# Fitting a helical minibinder to a CopC domain

How can a small helical protein cover exposed hydrophobic side chains while also accommodating the charges around them? That is the problem on this CopC domain-containing protein from Hyphomicrobiaceae, where strands bearing methionine, leucine, valine and isoleucine run among lysines, an arginine and acidic residues. Every structure and binding outcome here is a prediction from a modelled interface, not a measurement.

Target sequence: MFIRTLALVMFCLFIGTSHAYAHAKMSKSSPAQGASVKAGLSEIQLGFSKPVRVMLVKVKNTDGKADVRAEFKPSKVFKTKFPFTVTPLAVGAHVVNWTSIAKDGHVMEGELLFKVVE

Starting binder, 74 residues: QNASSNNADIEEEIRQLLDYARDLAKEMGVEVEEEEEEEEDDDDDDDDDEAVIDRRIYRNTLRLIRRKRERLRQ

This is the structural model for those sequences.
């Protein structure tokens, strides 16, 4: 029955869409998700579609193994924008891991990935 | 196996979440940690007073920490 095979394909497409939805909570960032930016970046901003508390942020250079120091105080105020300072980022791939929580207690986790190029 | 390669990252996340929860509990008062109230309604979201919201945040932060610890063991 070829109809059942067609239904399975349609179902797989919907599952893929669900993965994209899981990342929609972080609405804007600087650097943008997946961006390449020039060396010397020293400020990162996380943006969210609704007010949250950001409980932790970690920044790592995954290519060069250089230490990254972030000046982030955990938020006790519900906000949509969270700028923070980092030591000037070296060339290489970077990841920002963040964890946030909304007023209703819903926890959200994610990663901001970007590259620093000369 | 992602569990073994990510354990150091998960342990660091747990440590930072514990620090966050400890700081939140200090602002709420020591009594919250000693006298857990499990009867708070959680169906109100935007109009709850600050104390109710903070208790919800604290409780769910601890649940998150427990879930991450379970990942380390399994």
């Amino acid at each position: 029955m070829f109809i059942r095979t067609l239904a399975l394909v349609m179902f797989c497409l919907f599952i893929g869409t669900s993965h994209a939805y899981a990342h929609a909570k972080m609405s804007k960032s600087s650097p943008a998700q997946g961006a390449s930016v020039k060396a010397g970046l020293s400020e990162i901003q996380l943006g969210f579609s609704k007010p949250v508390r950001v409980m932790l942020v970690k920044v790592k250079n995954t290519d060069g193994k250089a230490d990254v120091r972030a000046e982030f105080k955990p938020s006790k105020v519900f906000k949509t924008k969270f700028p923070f300072t980092v030591t000037p980022l070296a060339v290489g791939a970077h990841v920002v891991n963040w964890t946030s929580i909304a007023k209703d207690g819903h926890v959200m986790e994610g990663e901001l990935l970007f590259k620093v190029v000369e | 196996q992602n569990a073994s390669s990510n354990n150091a990252d998960i342990e660091e996340e747990i440590r930072q979440l514990l620090d966050y929860a400890r700081d939140l509990a200090k602002e709420m008062g020591v009594e919250v940690e000693e006298e857990e109230e499990e009867e708070e309604d959680d169906d109100d979201d935007d109009d709850d007073d600050e104390a109710v919201i903070d208790r919800r945040i604290y409780r769910n932060t601890l649940r998150l920490i427990r879930r991450k610890r379970e990942r380390l063991r399994q």

Each variant is made from, and compared with, the best design so far. All replacements are in the binder.

## Variant 1

Q: In the binder's first helix, Q16 rests on target L56, and Y20 on target M55 and P74. What would you expect from Q16R with Y20H?

A: Expect much weaker predicted binding. Both new residues keep those contacts, and R16 hydrogen-bonds to the backbone of target F72, but binder L17 and T61 lose target M55. The smaller, more polar histidine may support that hydrophobic cluster poorly, though neither replacement is isolated.

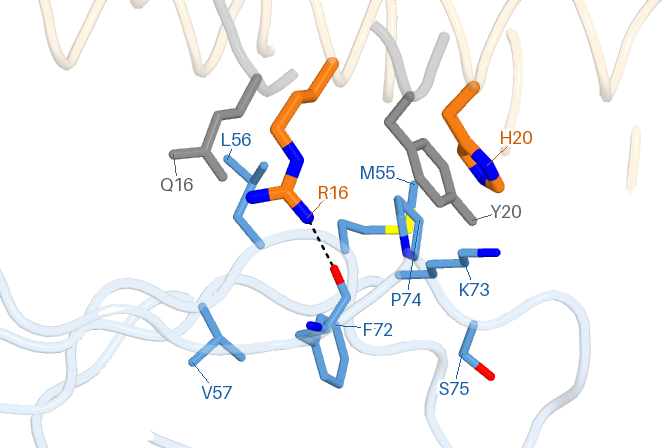
Y20H and Q16R near target M55, L56, F72 and P74, with old side chains gray, new ones orange and target residues blue. Here and below, any dashes link polar atoms that lie close in one sampled model; a bond that most other predictions lack is treated as absent in the text.

## Variant 2

Q: Binder E12 only grazes target K58, while E27 lies against target K76 in a salt bridge. Would E12D with E27F hurt the binder's grip?

A: No, predicted binding holds about steady. F27 still touches K76 without the charge pairing, and D12 forms a salt bridge with K58, so gain and loss may cancel.

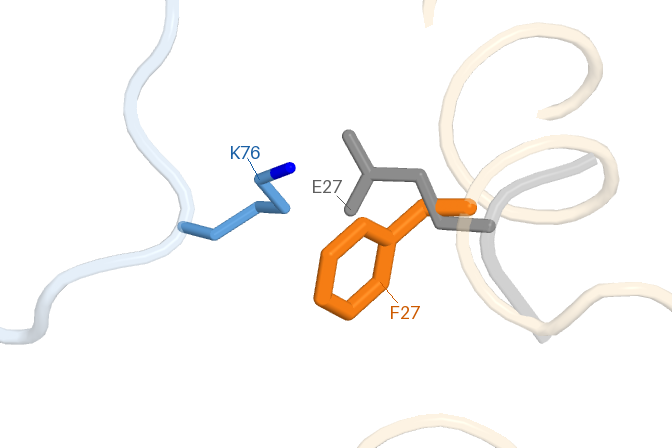
E27F beside target K76.

## Variant 3

Q: Binder loop residue D46 has no lasting target contact. In the second helix, I57 touches target F78 and I101, and K68 pairs with target E109. Is it correct that D46G, I57M and K68P outperform the best design so far?

A: Incorrect; the variant is predicted to do far worse and has no reliable bound arrangement. Proline is a plausible culprit, since it removes the charge and disrupts helical hydrogen bonding.

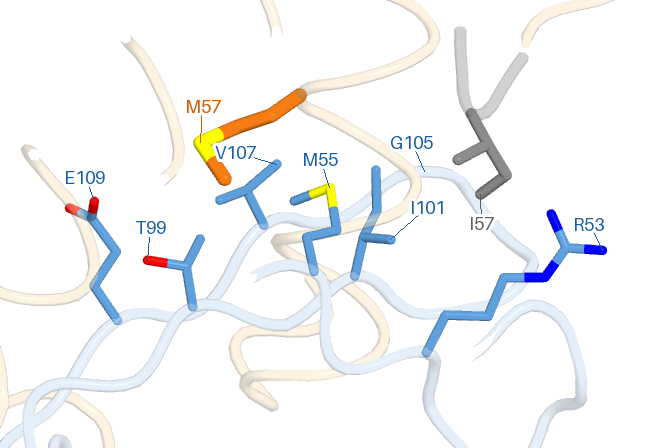
I57M, laid onto the earlier design's pose, near target R53, M55 and I101.

## Variant 4

Q: Binder Q16, E27 and K68 meet target L56, K76 and E109, respectively. Where does a variant with Q16Y, E27F and K68P stand?

A: Far behind in the prediction, with its placement uncertain. E27F was tolerated in variant 2, and the recurrence of K68P adds suspicion without clearing Q16Y.

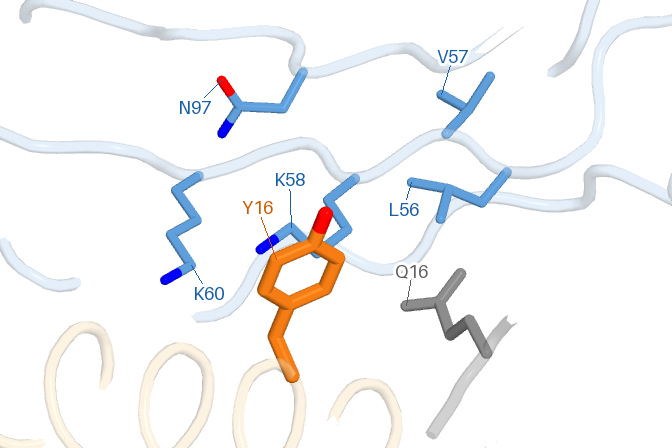
Q16Y, laid onto the earlier design's pose, near target L56, V57 and K58.

## Variant 5

Q: Binder L17 sits against target M55, and K68 pairs with target E109. Briefly: L17V with K68M, and binding?

A: The prediction is impaired binding. The shorter V17 touches target L56 instead of M55, and neutral M68 has no stable partner. Either lost contact could explain the decline.

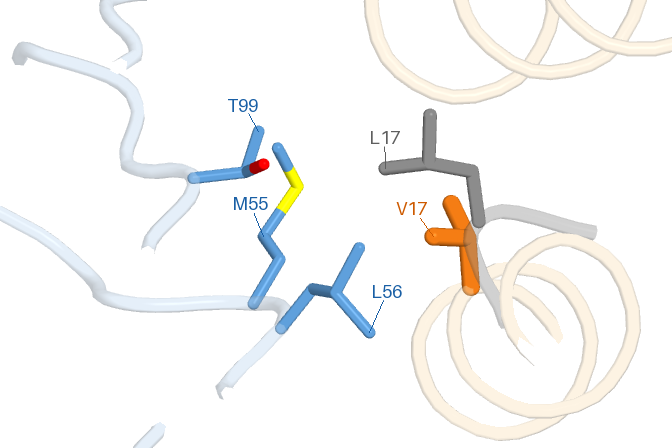
L17V near target M55, L56 and T99.

## Variant 6

Q: Neither D23 in the binder's first helix nor R73 in its second has a persistent target contact. What is the expected outcome of D23S with R73Q?

A: Probably unchanged binding, as modelled. The new residues also stay clear of the target, which likely explains why removing these charges matters little.

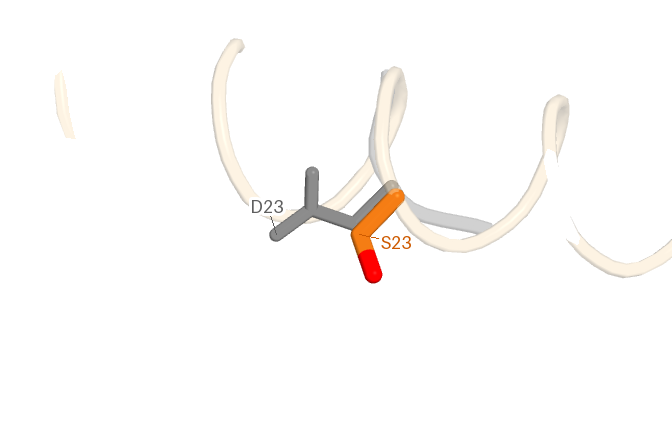
D23S, with no target residue close enough to draw.

## Variant 7

Q: Binder E27 forms a salt bridge with target K76, while D46 has no regular partner. What would you expect from E27D with D46E?

A: Expect roughly unchanged predicted binding. D27 keeps the bridge, binder D23 now also touches K76, and E46 remains unengaged. The flexible lysine can apparently meet either length of acid.

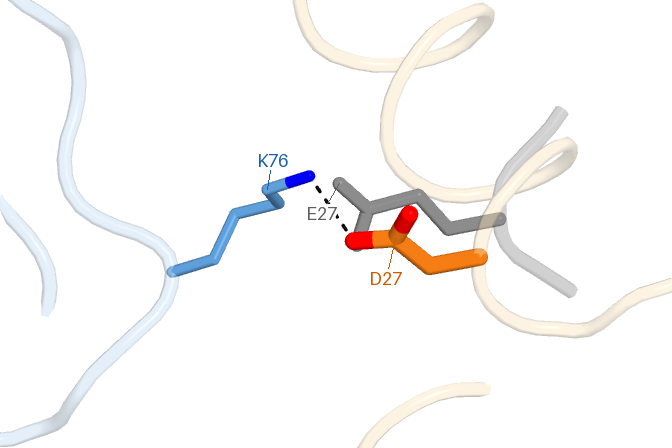
E27D beside target K76.

## Variant 8

Q: Binder E13 lies against target L56 and pairs with target K58. Binder I53 touches target F78, and T61 touches target M55. Would E13A, I53Y and T61S hurt the grip?

A: Yes, predicted binding weakens greatly, and no dependable complex emerges. Alanine removes a charge, serine drops a methyl group and tyrosine adds bulk, but their effects cannot be separated.

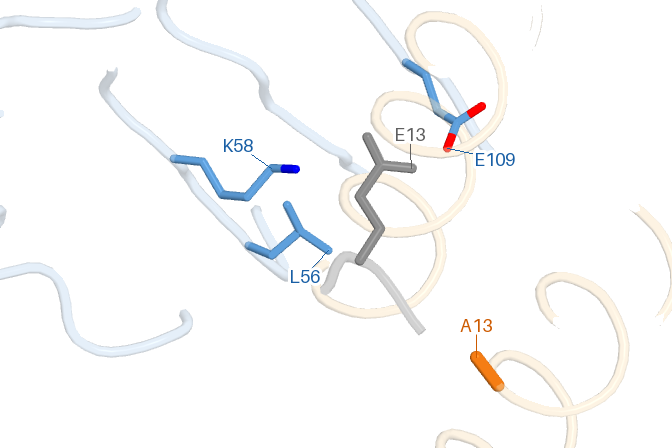
E13A, laid onto the earlier design's pose, near target L56, K58 and E109.

## Variant 9

Q: Binder N60 touches target G105 and hydrogen-bonds to its backbone, L64 covers target V107, and D46 makes no steady contact. Is it correct that D46E, N60L and L64Y outperform the best design so far?

A: Incorrect; the variant is predicted to underperform. Y64 keeps V107, reaches target T99 and hydrogen-bonds to target E109, while E46 stays unengaged. However, L60 touches G105 without the hydrogen bond, and binder R56 no longer rests on target D104 and G105. These losses may outweigh tyrosine's gains.

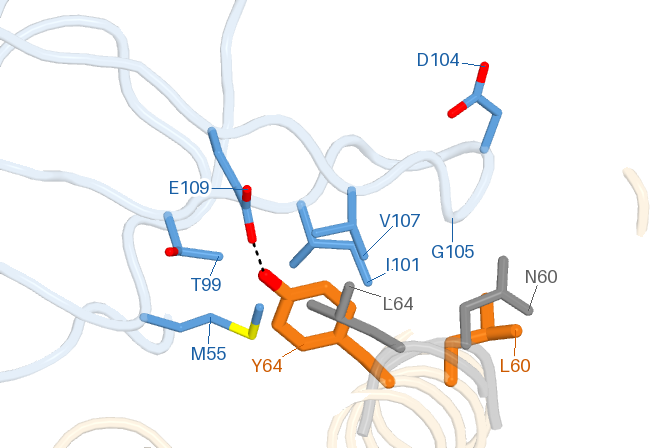
L64Y and N60L near target T99, G105, V107 and E109.

## Variant 10

Q: Binder L17 and Y20 both cover target M55, and Y20 also reaches target P74. Where does L17Y with Y20I stand?

A: Far behind, by prediction, with no trustworthy docking. Moving the ring one helical turn may crowd position 17 while leaving position 20 underfilled.

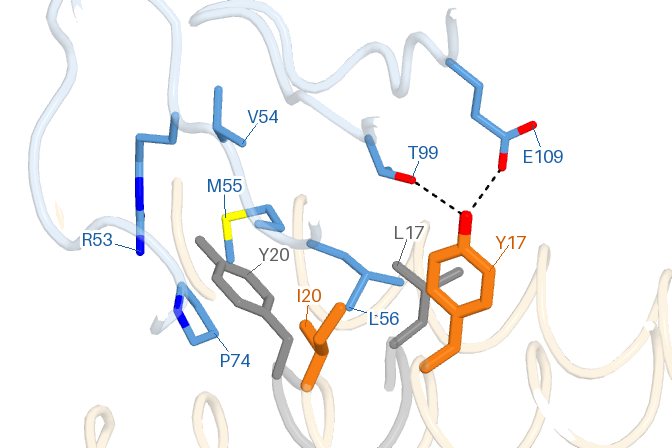
Y20I and L17Y, laid onto the earlier design's pose, near target M55, L56 and P74.

## Variant 11

Q: Binder I53 touches target F78, and K68 pairs with target E109. Binder R56 lies along target D104 and G105 and hydrogen-bonds to the target's K103 backbone. Briefly: I53M, R56K and K68V, and binding?

A: Predicted binding is severely impaired, and the pose is unresolved. Valine cannot form a salt bridge, and lysine lacks arginine's broad hydrogen-bonding group, but no single cause is established.

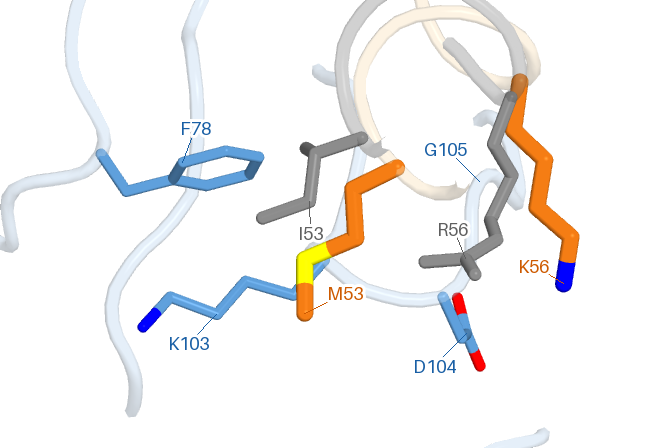
R56K and I53M, laid onto the earlier design's pose, near target F78, K103, D104 and G105.

## Variant 12

Q: Binder Q16 rests on target L56, while E39 in the loop has no lasting contact. What is the expected outcome of Q16R with E39R?

A: Probably improved binding in the model, and both replacements are carried forward. R16 keeps L56 and hydrogen-bonds to the backbone of target V57, while binder Y20 gains target S75. R39 remains unengaged, though an effect through overall charge is possible. Since Q16R also appeared in variant 1, Y20H now looks the likelier problem there.

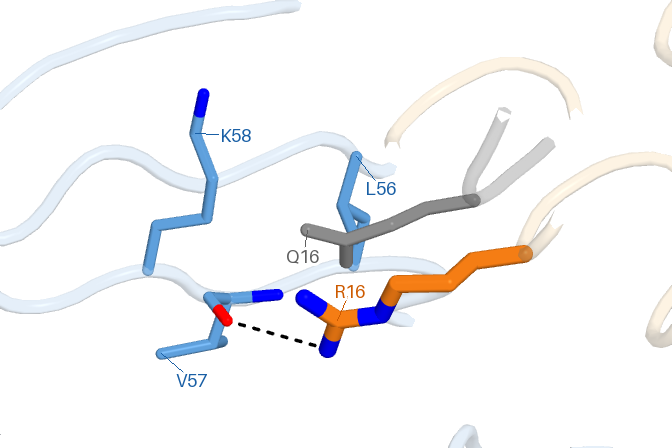
Q16R near target L56, V57 and K58.

## Variant 13

Q: Binder I57 touches target F78 and I101, T61 touches target M55, and E12 has no steady partner. What would you expect from E12D, I57N and T61I?

A: Expect stronger predicted binding; all three are carried forward. N57 gives up F78 but keeps I101 and hydrogen-bonds to target R53 and the target's A102 backbone. I61 meets M55 with a fully nonpolar side chain, and D12 stays unengaged.

Elsewhere, binder E13 is no longer close to the like-charged target E109, although binder R56 loses its bond to target K103 and binder N60 lies less closely against target G105. Better matching of polar and nonpolar surfaces plausibly explains the net gain, but the credit cannot be divided.

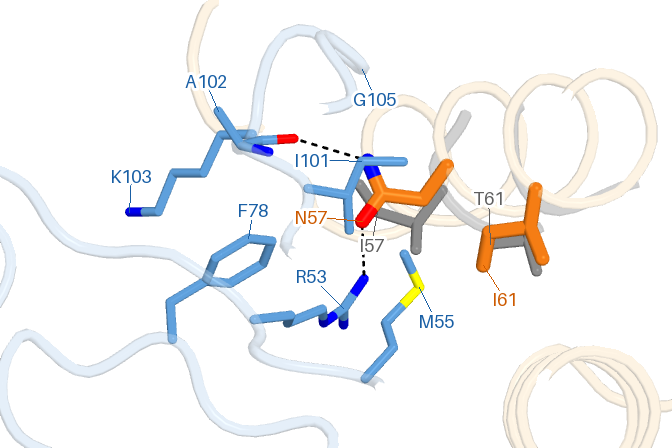
I57N and T61I near target R53, M55, I101 and A102.

## Variant 14

Q: Binder R16 touches target L56 and bonds to the V57 backbone, E27 pairs with target K76, and N57 bonds to target R53 and A102. Would R16F, E27Q and N57F hurt the grip?

A: Yes, predicted binding falls sharply. F16 keeps only L56, and Q27 merely brushes target R53 and K76. F57 touches target F78, I101, K103 and G105 but cannot make asparagine's hydrogen bonds. Binder D54 also loses its salt bridge to target R53, while binder Y20 and R56 lose target S75 and D104, respectively. The added hydrophobic contact apparently cannot repay these losses.

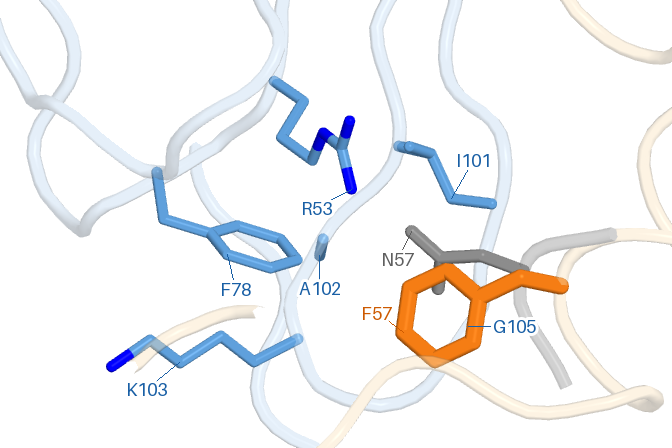
N57F near target R53, F78, I101, A102, K103 and G105.

## Variant 15

Q: Binder E13 touches target L56 and K58, while R16 and N60 bond to the target backbone at V57 and G105. Is it correct that E13D, R16W and N60H outperform the best design so far?

A: Incorrect; the prediction is far worse, with no convincing bound pose. A shorter acid and two bulky rings could disturb both helices' fit, but there are no reliable contacts to confirm this.

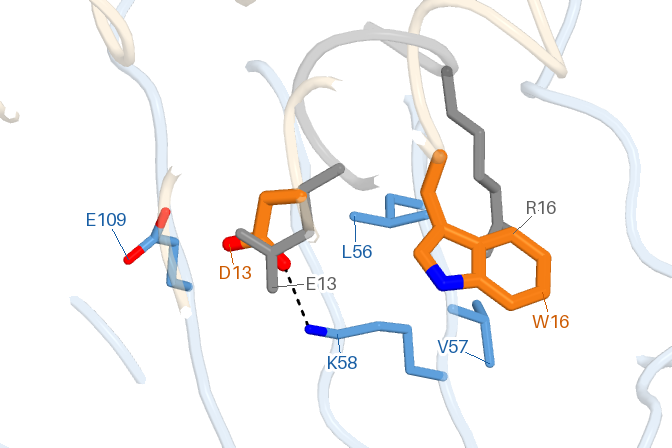
R16W and E13D, laid onto the earlier design's pose, near target L56, V57, K58 and E109.

## Variant 16

Q: Binder R16 touches target L56 and bonds to the V57 backbone, while D23 only skims target K76. Where does R16Y with D23L stand?

A: About level in predicted binding, so neither replacement is kept. Y16 loses the backbone bond but lies against target L56 and K58, and L23 reaches target S75. Binder L17 gains target L56, and binder R56 bonds to the target backbone at K103 and D104. These gains may offset the loss.

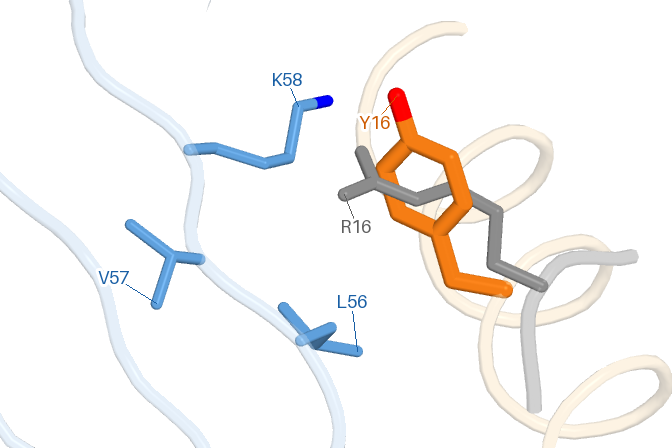
R16Y near target L56, V57 and K58.

## What this target asks of a binder

The best design overall is variant 13, carrying E12D, Q16R, E39R, I57N and T61I. It is predicted to bind better than the start, with a confidently modelled interface.

Final sequence: QNASSNNADIEDEIRRLLDYARDLAKEMGVEVEEEEEEREDDDDDDDDDEAVIDRRNYRNILRLIRRKRERLRQ

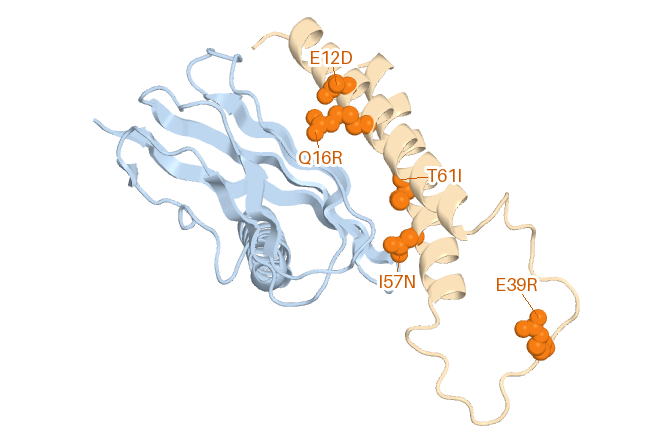
The final complex, with the target pale blue, the binder pale orange and side chains that differ from the start as orange spheres.

The predictions favor a hydrophobic center, with binder L17, Y20 and I61 around target M55, I53 against target F78, and L64 over target V107. Around it, they favor side chains that hydrogen-bond to the target backbone: binder R16 to V57, N57 to A102 and N60 to G105. Binder N57 also engages target R53, while binder R56 lies along target D104 and G105. Position 16 can take tyrosine, at least alongside D23L.

Complementary charges complete the interface. Binder D9 pairs with target K58 and K60, D54 with target R53, E27 with target K76, and K68 with target E109. Position 27 appears forgiving, as do 23 and 73.

The predictions argue against proline in the second helix, losing the lysine at 68, reshaping L17 or Y20, and trading the amides at 57 and 60 for hydrophobic bulk. Because every variant combines replacements, these preferences remain inferences about individual positions.